User: The target is an antitoxin from Actinomycetes, possibly just one domain of it, and the binder is a nanobody.

Target sequence: MTTESTYSIVEARARLGAIAREVSATREPVAITDHGQTIAILVSPADALELQEMRAQAAYRSRQARGESAGVPHDEAYRRVFGGDEA

Starting nanobody: QVQLVESGGGLVQAGGTLKLSCAASGSPIGGYRLAWYRQAPGKQRELVASITALGGTYYADSVKGRFTISKDNAENTLYLRMNSLKPEDTAVYYCKATDILDGSFDQYWGQGTQVTVSS

In silico complex, binder last:
């Protein structure tokens, strides 16, 4: 049993059930590679939901910025709050 | 792309405390899943603790109640506070970041910091 976060496609085919259970238990993503290239990533359902929530928050902030009158663009507002002079 | 540098390791007596830091550069860590792993000589690298982008935490059974993972998005730094250290905690500790926000799930590792716990 391995604690690796990367498996080849051949290894993953042979051990998919065990890998999926480990990903579910630890919430640690696992990359599947073919000849050294990542071709898929297994993630836990909790992390998939978190990504969905992060995307929804970004979309909400975008609608809120457009719905507020006369607001500056997001990147410009960010500079006013957090930015320094970058020559 | 993010680069990770661990620090704070060293030699400590059993029962002692250490605080590890993992300074990130190149990208804000707020969109990353972050984790600490450790590897003792002759053993496989194992997950110690993790923190999701939104703050959910996981701890291995061997460290629950003794270790605390945390992060500071403004300082772009991941932490591991290790209390009640045991000789069995002796290992190289690595931080890992997984890019969740951009959906790539690209993984980045630091070079590691040695923790040695003497009895």
């Amino acid at each position: 049993m391995t604690t690796e976060s990367t498996y080849s496609i051949v290894e993953a085919r042979a051990r998919l059930g065990a890998i999926a259970r480990e990903v579910s238990a630890t919430r640690e993503p696992v990359a599947i590679t073919d000849h050294g290239q990542t071709i898929a990533i297994l993630v836990s359902p909790a992390d998939a939901l978190e990504l969905q929530e992060m995307r929804a928050q970004a979309a909400y902030r975008s609608r809120q910025a457009r719905g507020e009158s006369a607001g500056v663009p997001h990147d410009e507002a960010y500079r006013r709050v957090f930015g320094g002079d970058e020559a | 792309q993010v680069q990770l540098v661990e620090s704070g390791g060293g030699l400590v007596q059993a029962g002692g405390t250490l605080k590890l830091s993992c300074a990130a550069s190149g990208s804000p860590i707020g969109g990353y899943r972050l984790a600490w792993y450790r590897q003792a000589p002759g053993k496989q690298r194992e997950l110690v603790a993790s923190i999701t982008a939104l703050g959910g935490t996981y701890y291995a059974d061997s460290v629950k109640g003794r270790f605390t993972i945390s992060k500071d998005n403004a300082e772009n730094t991941l932490y591991l506070r290790m209390n009640s250290l045991k000789p069995e905690d002796t290992a190289v500790y690595y931080c890992k970041a997984t890019d969740i926000l951009d959906g790539s799930f690209d993984q980045y590792w630091g070079q590691g910091t040695q923790v040695t716990v003497s009895s």

What is the site like?

Advisor: It takes in the target's N-terminus, the stretch from Ala25 to Ala31, strand residues such as Ile41, and helical residues from Asp47 to Arg55, mixing charged and nonpolar side chains. Residues are numbered sequentially along each chain, not by an antibody scheme. Every structure and binding effect here is a computed prediction, not a measurement.

User: Each round alters the best design so far, the parent sequence. What happens with the nanobody's Arg33→Leu in CDR1 and Tyr58→Ile in CDR2?

Advisor: The starting design has no reliable placement on the target, so neither old residue has known contacts. The pair gives a predicted loss and is dropped. The variant cannot be placed either, leaving the cause open.

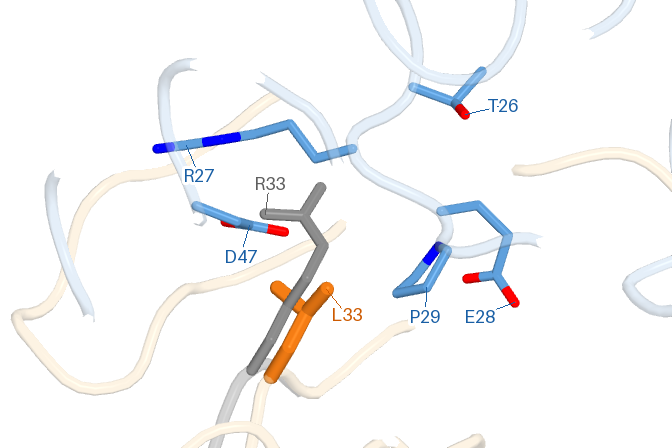
Arg33→Leu is shown with target Arg27, Glu28, Pro29 and Asp47, the old side chain in gray, the new in orange and the target's residues in blue. In every panel, a dashed line is a polar contact in that particular model; only those that persist from model to model count as bonds in the text.

User: What about Leu101→Phe in CDR3?

Advisor: Leu101 has no established partner. Predicted binding is about the same with the larger, aromatic side chain, and the docking stays uncertain.

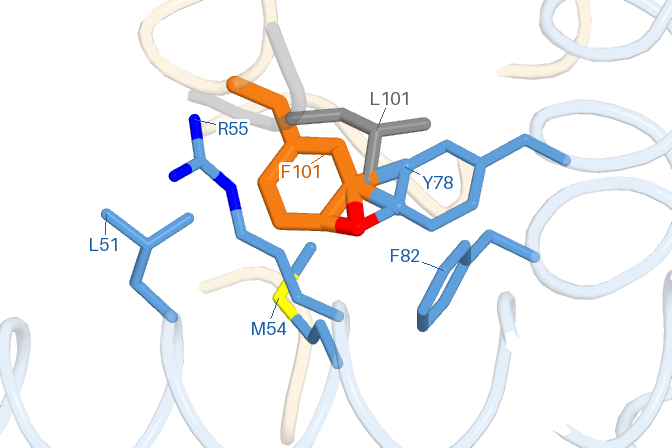
Leu101→Phe is shown with target Leu51, Met54 and Arg55.

User: And Leu54→Phe in CDR2 together with Leu101→Phe?

Advisor: What these leucines touch is unknown. The result is neither a predicted gain nor a loss. Adding aromatic surface in both loops does not settle the nanobody on the target.

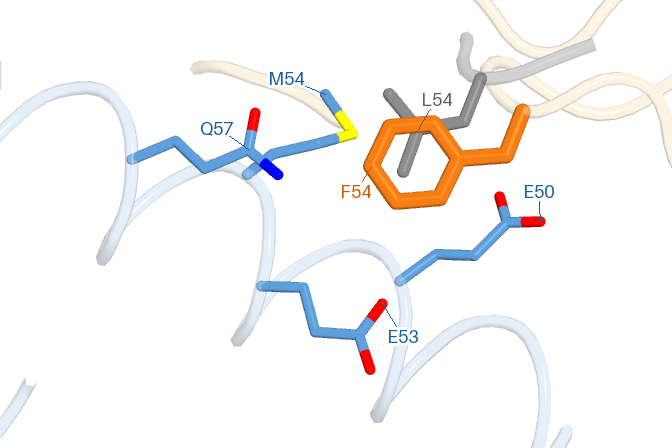
Leu54→Phe is shown with target Glu50, Glu53 and Met54.

User: How do Ala35→Ser in CDR1 and Leu54→Ala fare?

Advisor: Neither original residue can be assigned contacts. The prediction hardly moves. One replacement adds a hydroxyl and the other trims a nonpolar side chain, but no trustworthy interface emerges.

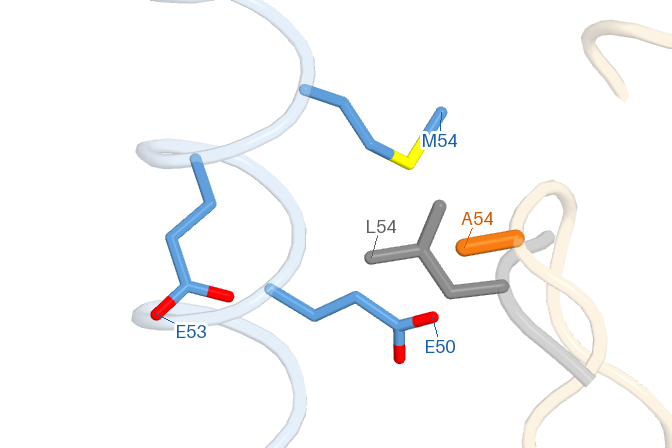
Leu54→Ala is shown with target Glu50, Glu53 and Met54.

User: What comes of Arg33→Lys with Leu101→His?

Advisor: Both start without defined partners, and the variant is a comparable predicted binder. It keeps the positive charge at 33 and puts a polar ring at 101, with its placement still unresolved.

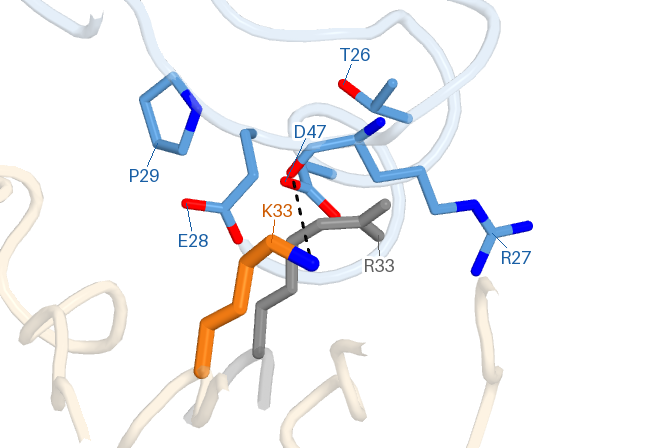
Arg33→Lys is shown with target Arg27, Glu28, Pro29 and Asp47.

User: What does Phe105→Ala in CDR3 do?

Advisor: The ring's contacts are undetermined, and removing it leaves predicted binding level. Since neither version docks convincingly, this says little about its value in a formed interface.

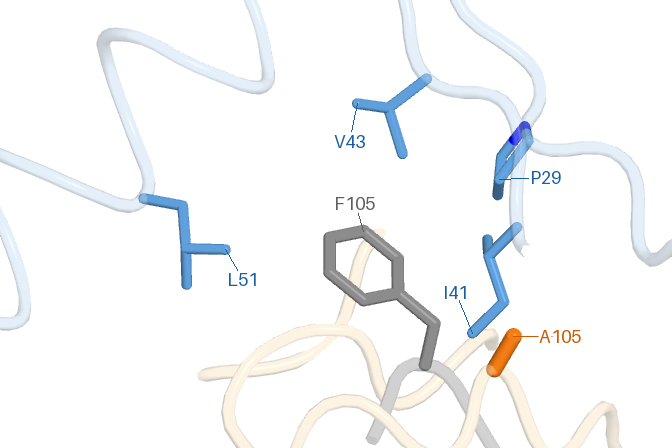
Phe105→Ala is shown with target Pro29, Ile41, Val43 and Leu51.

User: And Leu54→Gly alone?

Advisor: Leu54 still has no known neighbours on the target. There is no appreciable predicted change. Glycine removes the side chain and loosens the backbone, without producing a clear binding mode.

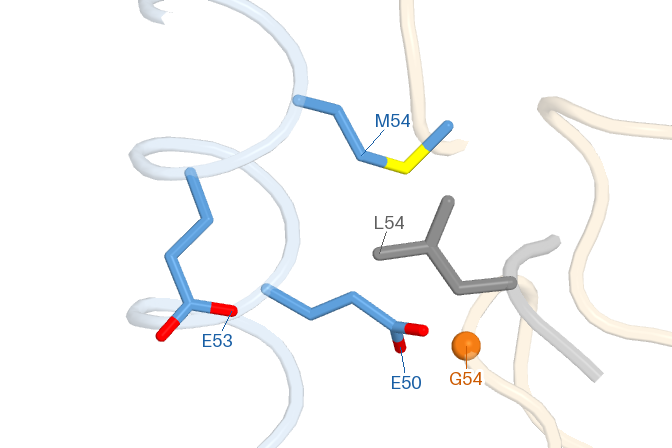
Leu54→Gly is shown with target Glu50, Glu53 and Met54.

User: What about Lys96→Glu and Phe105→Leu, both in CDR3?

Advisor: Neither has dependable contacts beforehand. The variant is a poorer predicted binder and is set aside. The charge reversal might be unwelcome at a site with several acidic residues, but there is no firm complex to check, and the two replacements cannot be separated.

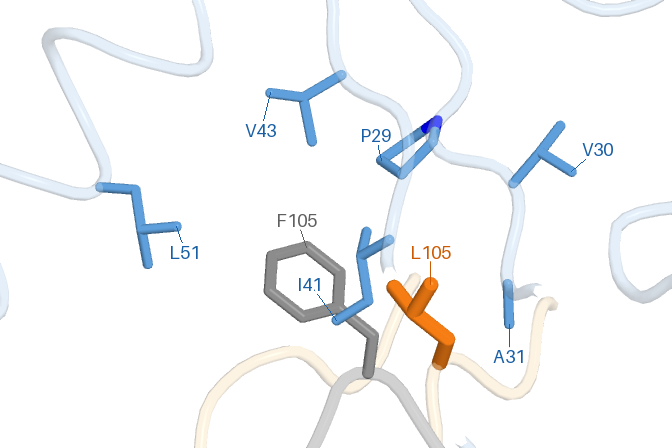
Phe105→Leu is shown with target Pro29, Val30, Ala31 and Ile41.

User: How does Thr52→Asn in CDR2 turn out?

Advisor: Thr52 has no identified partner at this stage. Predicted binding holds steady. Trading a hydroxyl for an amide leaves the nanobody's orientation undecided.

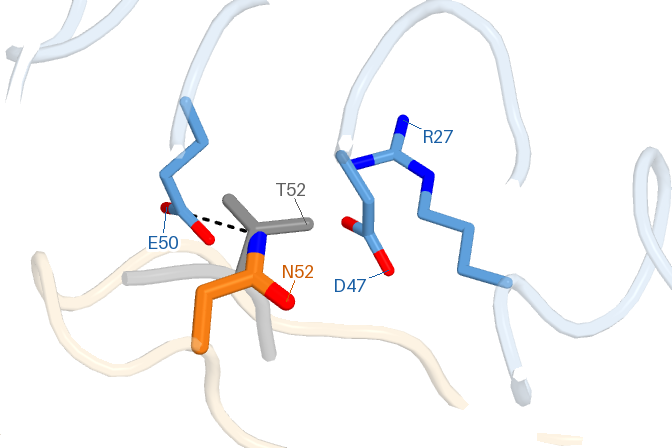
Thr52→Asn is shown with target Arg27, Asp47 and Glu50.

User: And Gly31→Tyr in CDR1 with Phe105→Arg?

Advisor: Contacts are unknown for both old residues. This is a predicted loss, so the parent sequence stays. With no credible docking, either the added bulk or the new charge could be responsible.

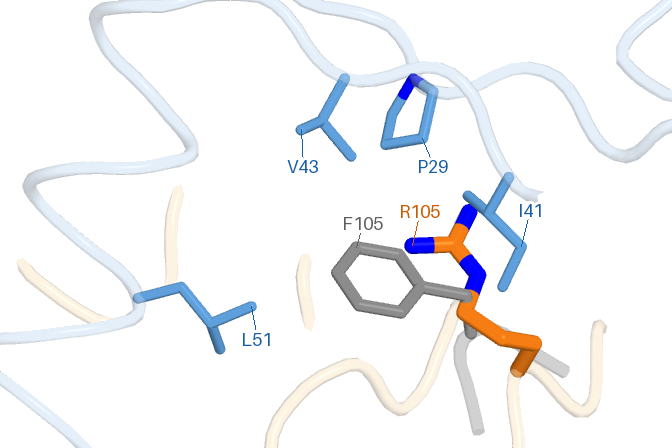
Phe105→Arg is shown with target Pro29, Ile41, Val43 and Leu51.

User: What does Leu54→Lys do?

Advisor: The leucine's surroundings remain undefined, and the replacement is predicted to be roughly neutral. A positive charge here does not anchor the nanobody by itself, and the starting design is still the parent sequence.

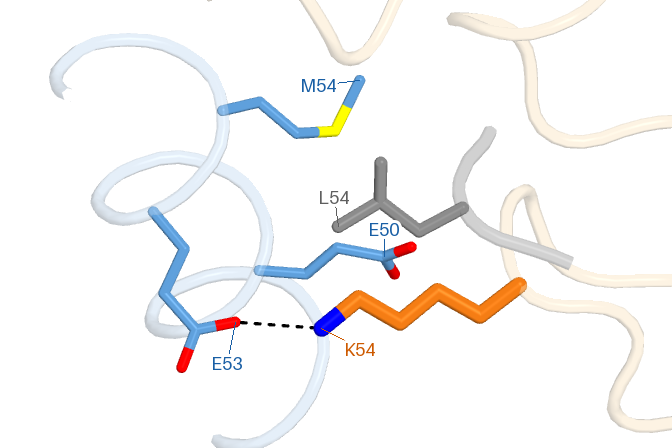
Leu54→Lys is shown with target Glu50, Glu53 and Met54.

User: What about Gly31→Ser and Arg33→Trp in CDR1?

Advisor: Neither old residue has assignable contacts. The variant is a better predicted binder and becomes the parent sequence.

It also has a well-defined position on the target. Trp33 lies against the target's Pro29, Asp47, Glu50, Leu51 and Met54 and hydrogen-bonds to Asp47, while Ser31 only grazes Met54. Tryptophan plausibly suits this spot because its broad ring covers nonpolar side chains while its NH can donate to a carboxylate. Leucine and lysine, tried here earlier, lack that combination. Still, neither replacement is tested alone, so the gain belongs to the pair.

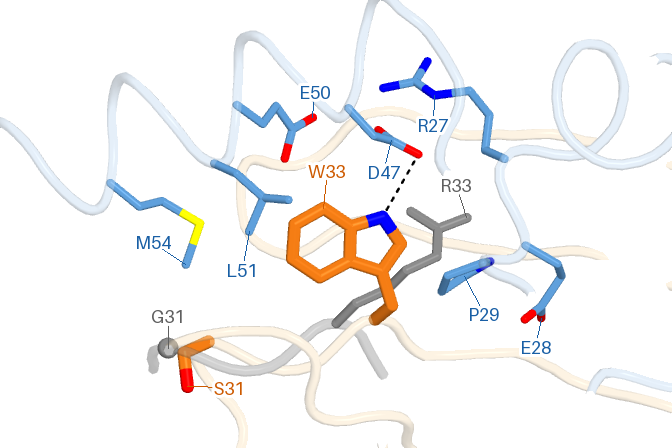
Arg33→Trp and Gly31→Ser are shown with target Pro29, Asp47, Glu50, Leu51 and Met54.

User: And Ala53→Pro in CDR2?

Advisor: Ala53 rests against the target's Met54. Proline brings a large predicted gain and is carried forward.

Pro53 touches the same methionine. Elsewhere, the nanobody's Ser50 now meets target Glu28, and Trp33 loses touch with Glu50. These small shifts hardly explain so large an effect. Proline restricts the backbone, so it may hold CDR2 in a shape that fits, while offering a nonpolar ring to the methionine.

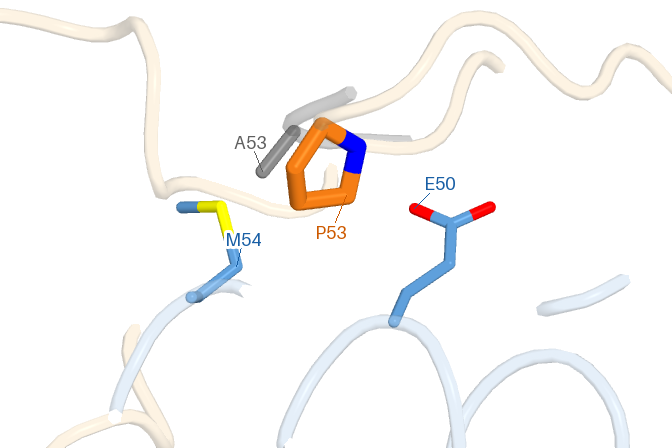
Ala53→Pro is shown with target Glu50 and Met54.

User: What happens with Thr52→Ile and, in CDR3, Asp102→Lys?

Advisor: Thr52 sits against target Arg27 and hydrogen-bonds to Glu50, and Asp102 brushes Arg55. The variant is a far poorer predicted binder and is discarded.

Ile52 contacts Arg27, Asp47 and Glu50 but has no hydroxyl to bond with, and Lys102 makes no lasting contact. The nanobody's Ile100 and Leu101 lose their backbone hydrogen bonds to Arg55, and Ser50 comes away from Glu28. A nonpolar group among charges may be costly, and a lysine near Arg55 may push CDR3 away. Either or both could account for the loss.

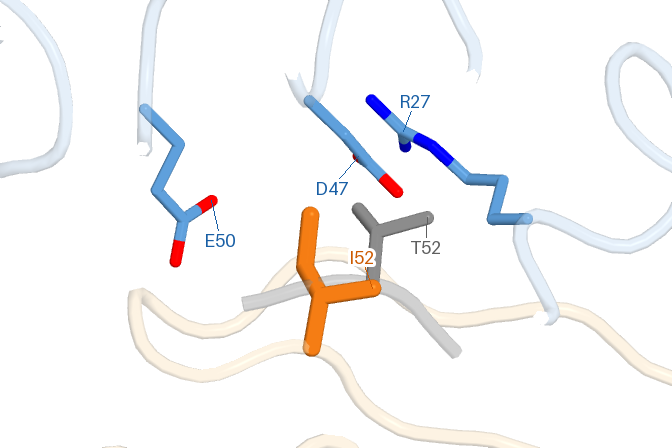
Thr52→Ile is shown with target Arg27, Asp47 and Glu50.

User: And Gly30→Ala in CDR1?

Advisor: Gly30 makes only glancing contact with target Met54. Predicted binding is essentially unchanged, and the replacement is not kept. Ala30 has no persistent partner, which suggests that this position lies at the margin of the interface.

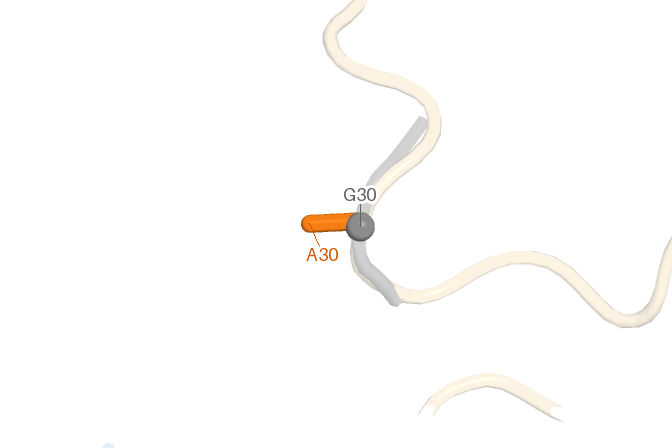
Gly30→Ala is shown with no target residue close enough to be drawn.

User: How about Leu54→Gly with Phe105→Tyr?

Advisor: The nanobody's Leu54 lies against target Glu50 and Glu53, with its backbone hydrogen-bonded to Glu50. Phe105 covers Ser5, Pro29, Val30, Ala31 and Ile41. The pair makes little predicted difference, so the parent sequence stands.

Gly54 keeps the backbone bond, which may matter more than the leucine side chain. Tyr105 still covers Pro29, Val30, Ala31 and Ile41, and adds hydrogen bonds to the backbone of Ser5 and Pro29. Both replacements may be tolerated, or their effects may cancel.

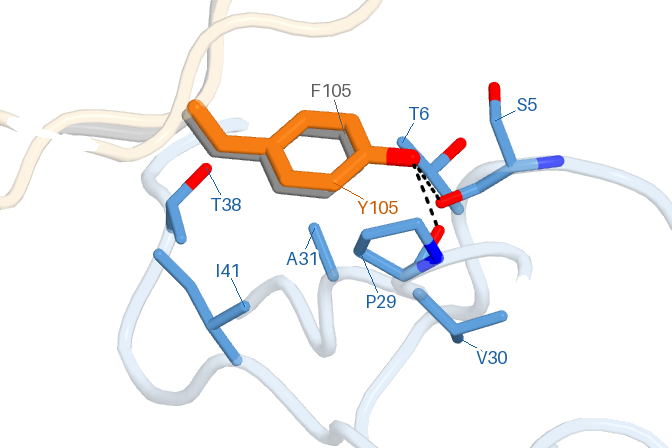
Phe105→Tyr is shown with target Ser5, Pro29, Val30, Ala31 and Ile41.

User: What do Ser50→Thr and Leu54→Lys do in CDR2?

Advisor: Ser50 hydrogen-bonds to the backbone of target Thr26 and touches Glu28, while Leu54 contacts Glu50 and Glu53 and bonds to Glu50 through its backbone. Together the replacements give a predicted gain, and both enter the parent sequence.

Thr50 keeps serine's contacts. Lys54 keeps the backbone bond and stays against Glu50, but no longer touches Glu53. The contacts offer no clear explanation. Threonine's methyl may tighten the fit, and lysine may complement the acidic helix, although no salt bridge appears. Leu54→Lys alone was neutral earlier, but in a design with no settled placement, so that does not isolate threonine's part.

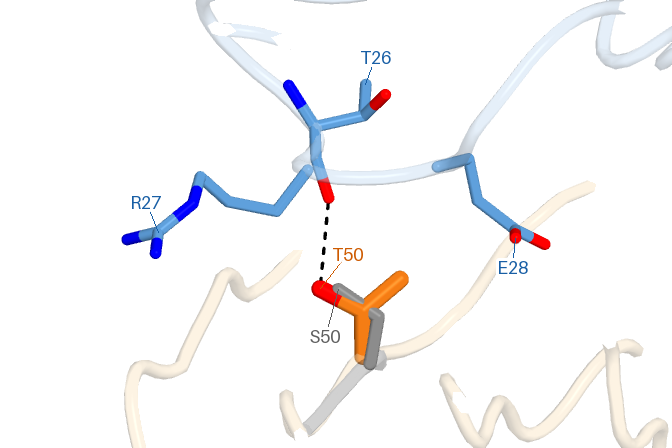
Ser50→Thr is shown with target Thr26, Arg27 and Glu28.

User: And Thr50→Pro with Tyr58→Phe?

Advisor: Thr50 bonds to the backbone of target Thr26 and touches Glu28, and Tyr58 lies against Met1, Ala25 and Thr26. The outcome is a large predicted loss, and neither replacement is retained.

Pro50 loses the hydrogen bond and only skims Thr26 and Glu28. Phe58 keeps Ala25 and Thr26 but not Met1, and the nanobody's Ile100 parts from Pro29. Proline has no hydrogen to donate and may distort the backbone here, though the missing tyrosine hydroxyl could also contribute.

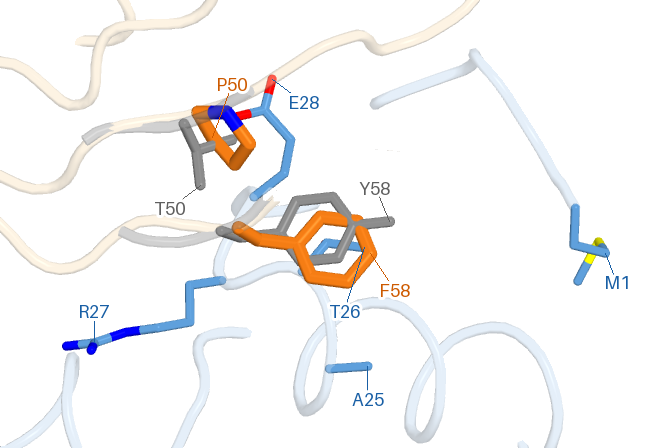
Thr50→Pro and Tyr58→Phe are shown with target Met1, Ala25, Thr26 and Glu28.

User: Which design is best overall?

Advisor: The one carrying Gly31→Ser, Arg33→Trp, Ser50→Thr, Ala53→Pro and Leu54→Lys. It is a far better predicted binder than the start, with a confidently modelled interface.

Final nanobody: QVQLVESGGGLVQAGGTLKLSCAASGSPIGSYWLAWYRQAPGKQRELVATITPKGGTYYADSVKGRFTISKDNAENTLYLRMNSLKPEDTAVYYCKATDILDGSFDQYWGQGTQVTVSS

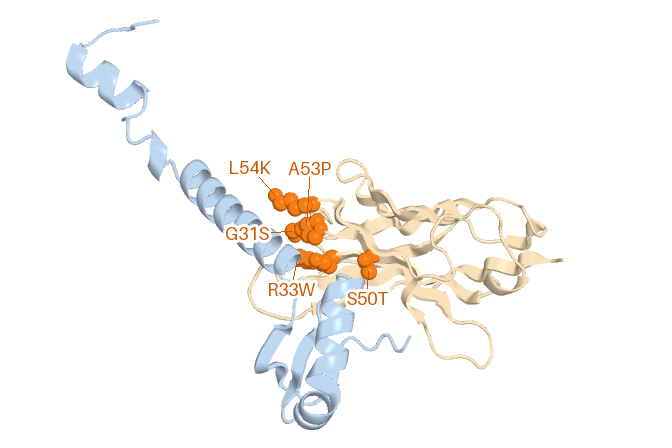
The whole final complex is shown with the target pale blue, the binder pale orange and the side chains that differ from the start as orange spheres.

User: What does this target want from a binder?

Advisor: The predictions favor nonpolar cover with well-placed hydrogen bonds. In the nanobody, tryptophan at 33 spans target Pro29, Leu51 and Met54 and bonds to Asp47. Proline at 53, against Met54, is the one replacement that gives a predicted gain by itself. Small hydroxyl side chains at 50 and 52 serve the target's Thr26 backbone and Glu50. Position 54 bonds through its backbone and seems tolerant, with lysine in the best design.

Unchanged residues complete the modelled interface. Ile100 and Leu101 provide nonpolar contact along the helix and backbone bonds to target Arg55. An aromatic ring at 105 covers the patch from Pro29 to Ala31 and Ile41, and Tyr58 covers Ala25 and Thr26. Target Glu28 takes a salt bridge from Lys96 and a hydrogen bond from the framework's Tyr37, while the nanobody's Arg45 backbone and Gln107 bond to target Thr3 and Ser5.

The predictions lean against proline at 50, isoleucine at 52, charge reversals at 96 or 102, and giving up Tyr58, as well as leucine at 33, tyrosine at 31, and leucine or arginine at 105. Each comes from a paired replacement, so these are cautions rather than individually established effects.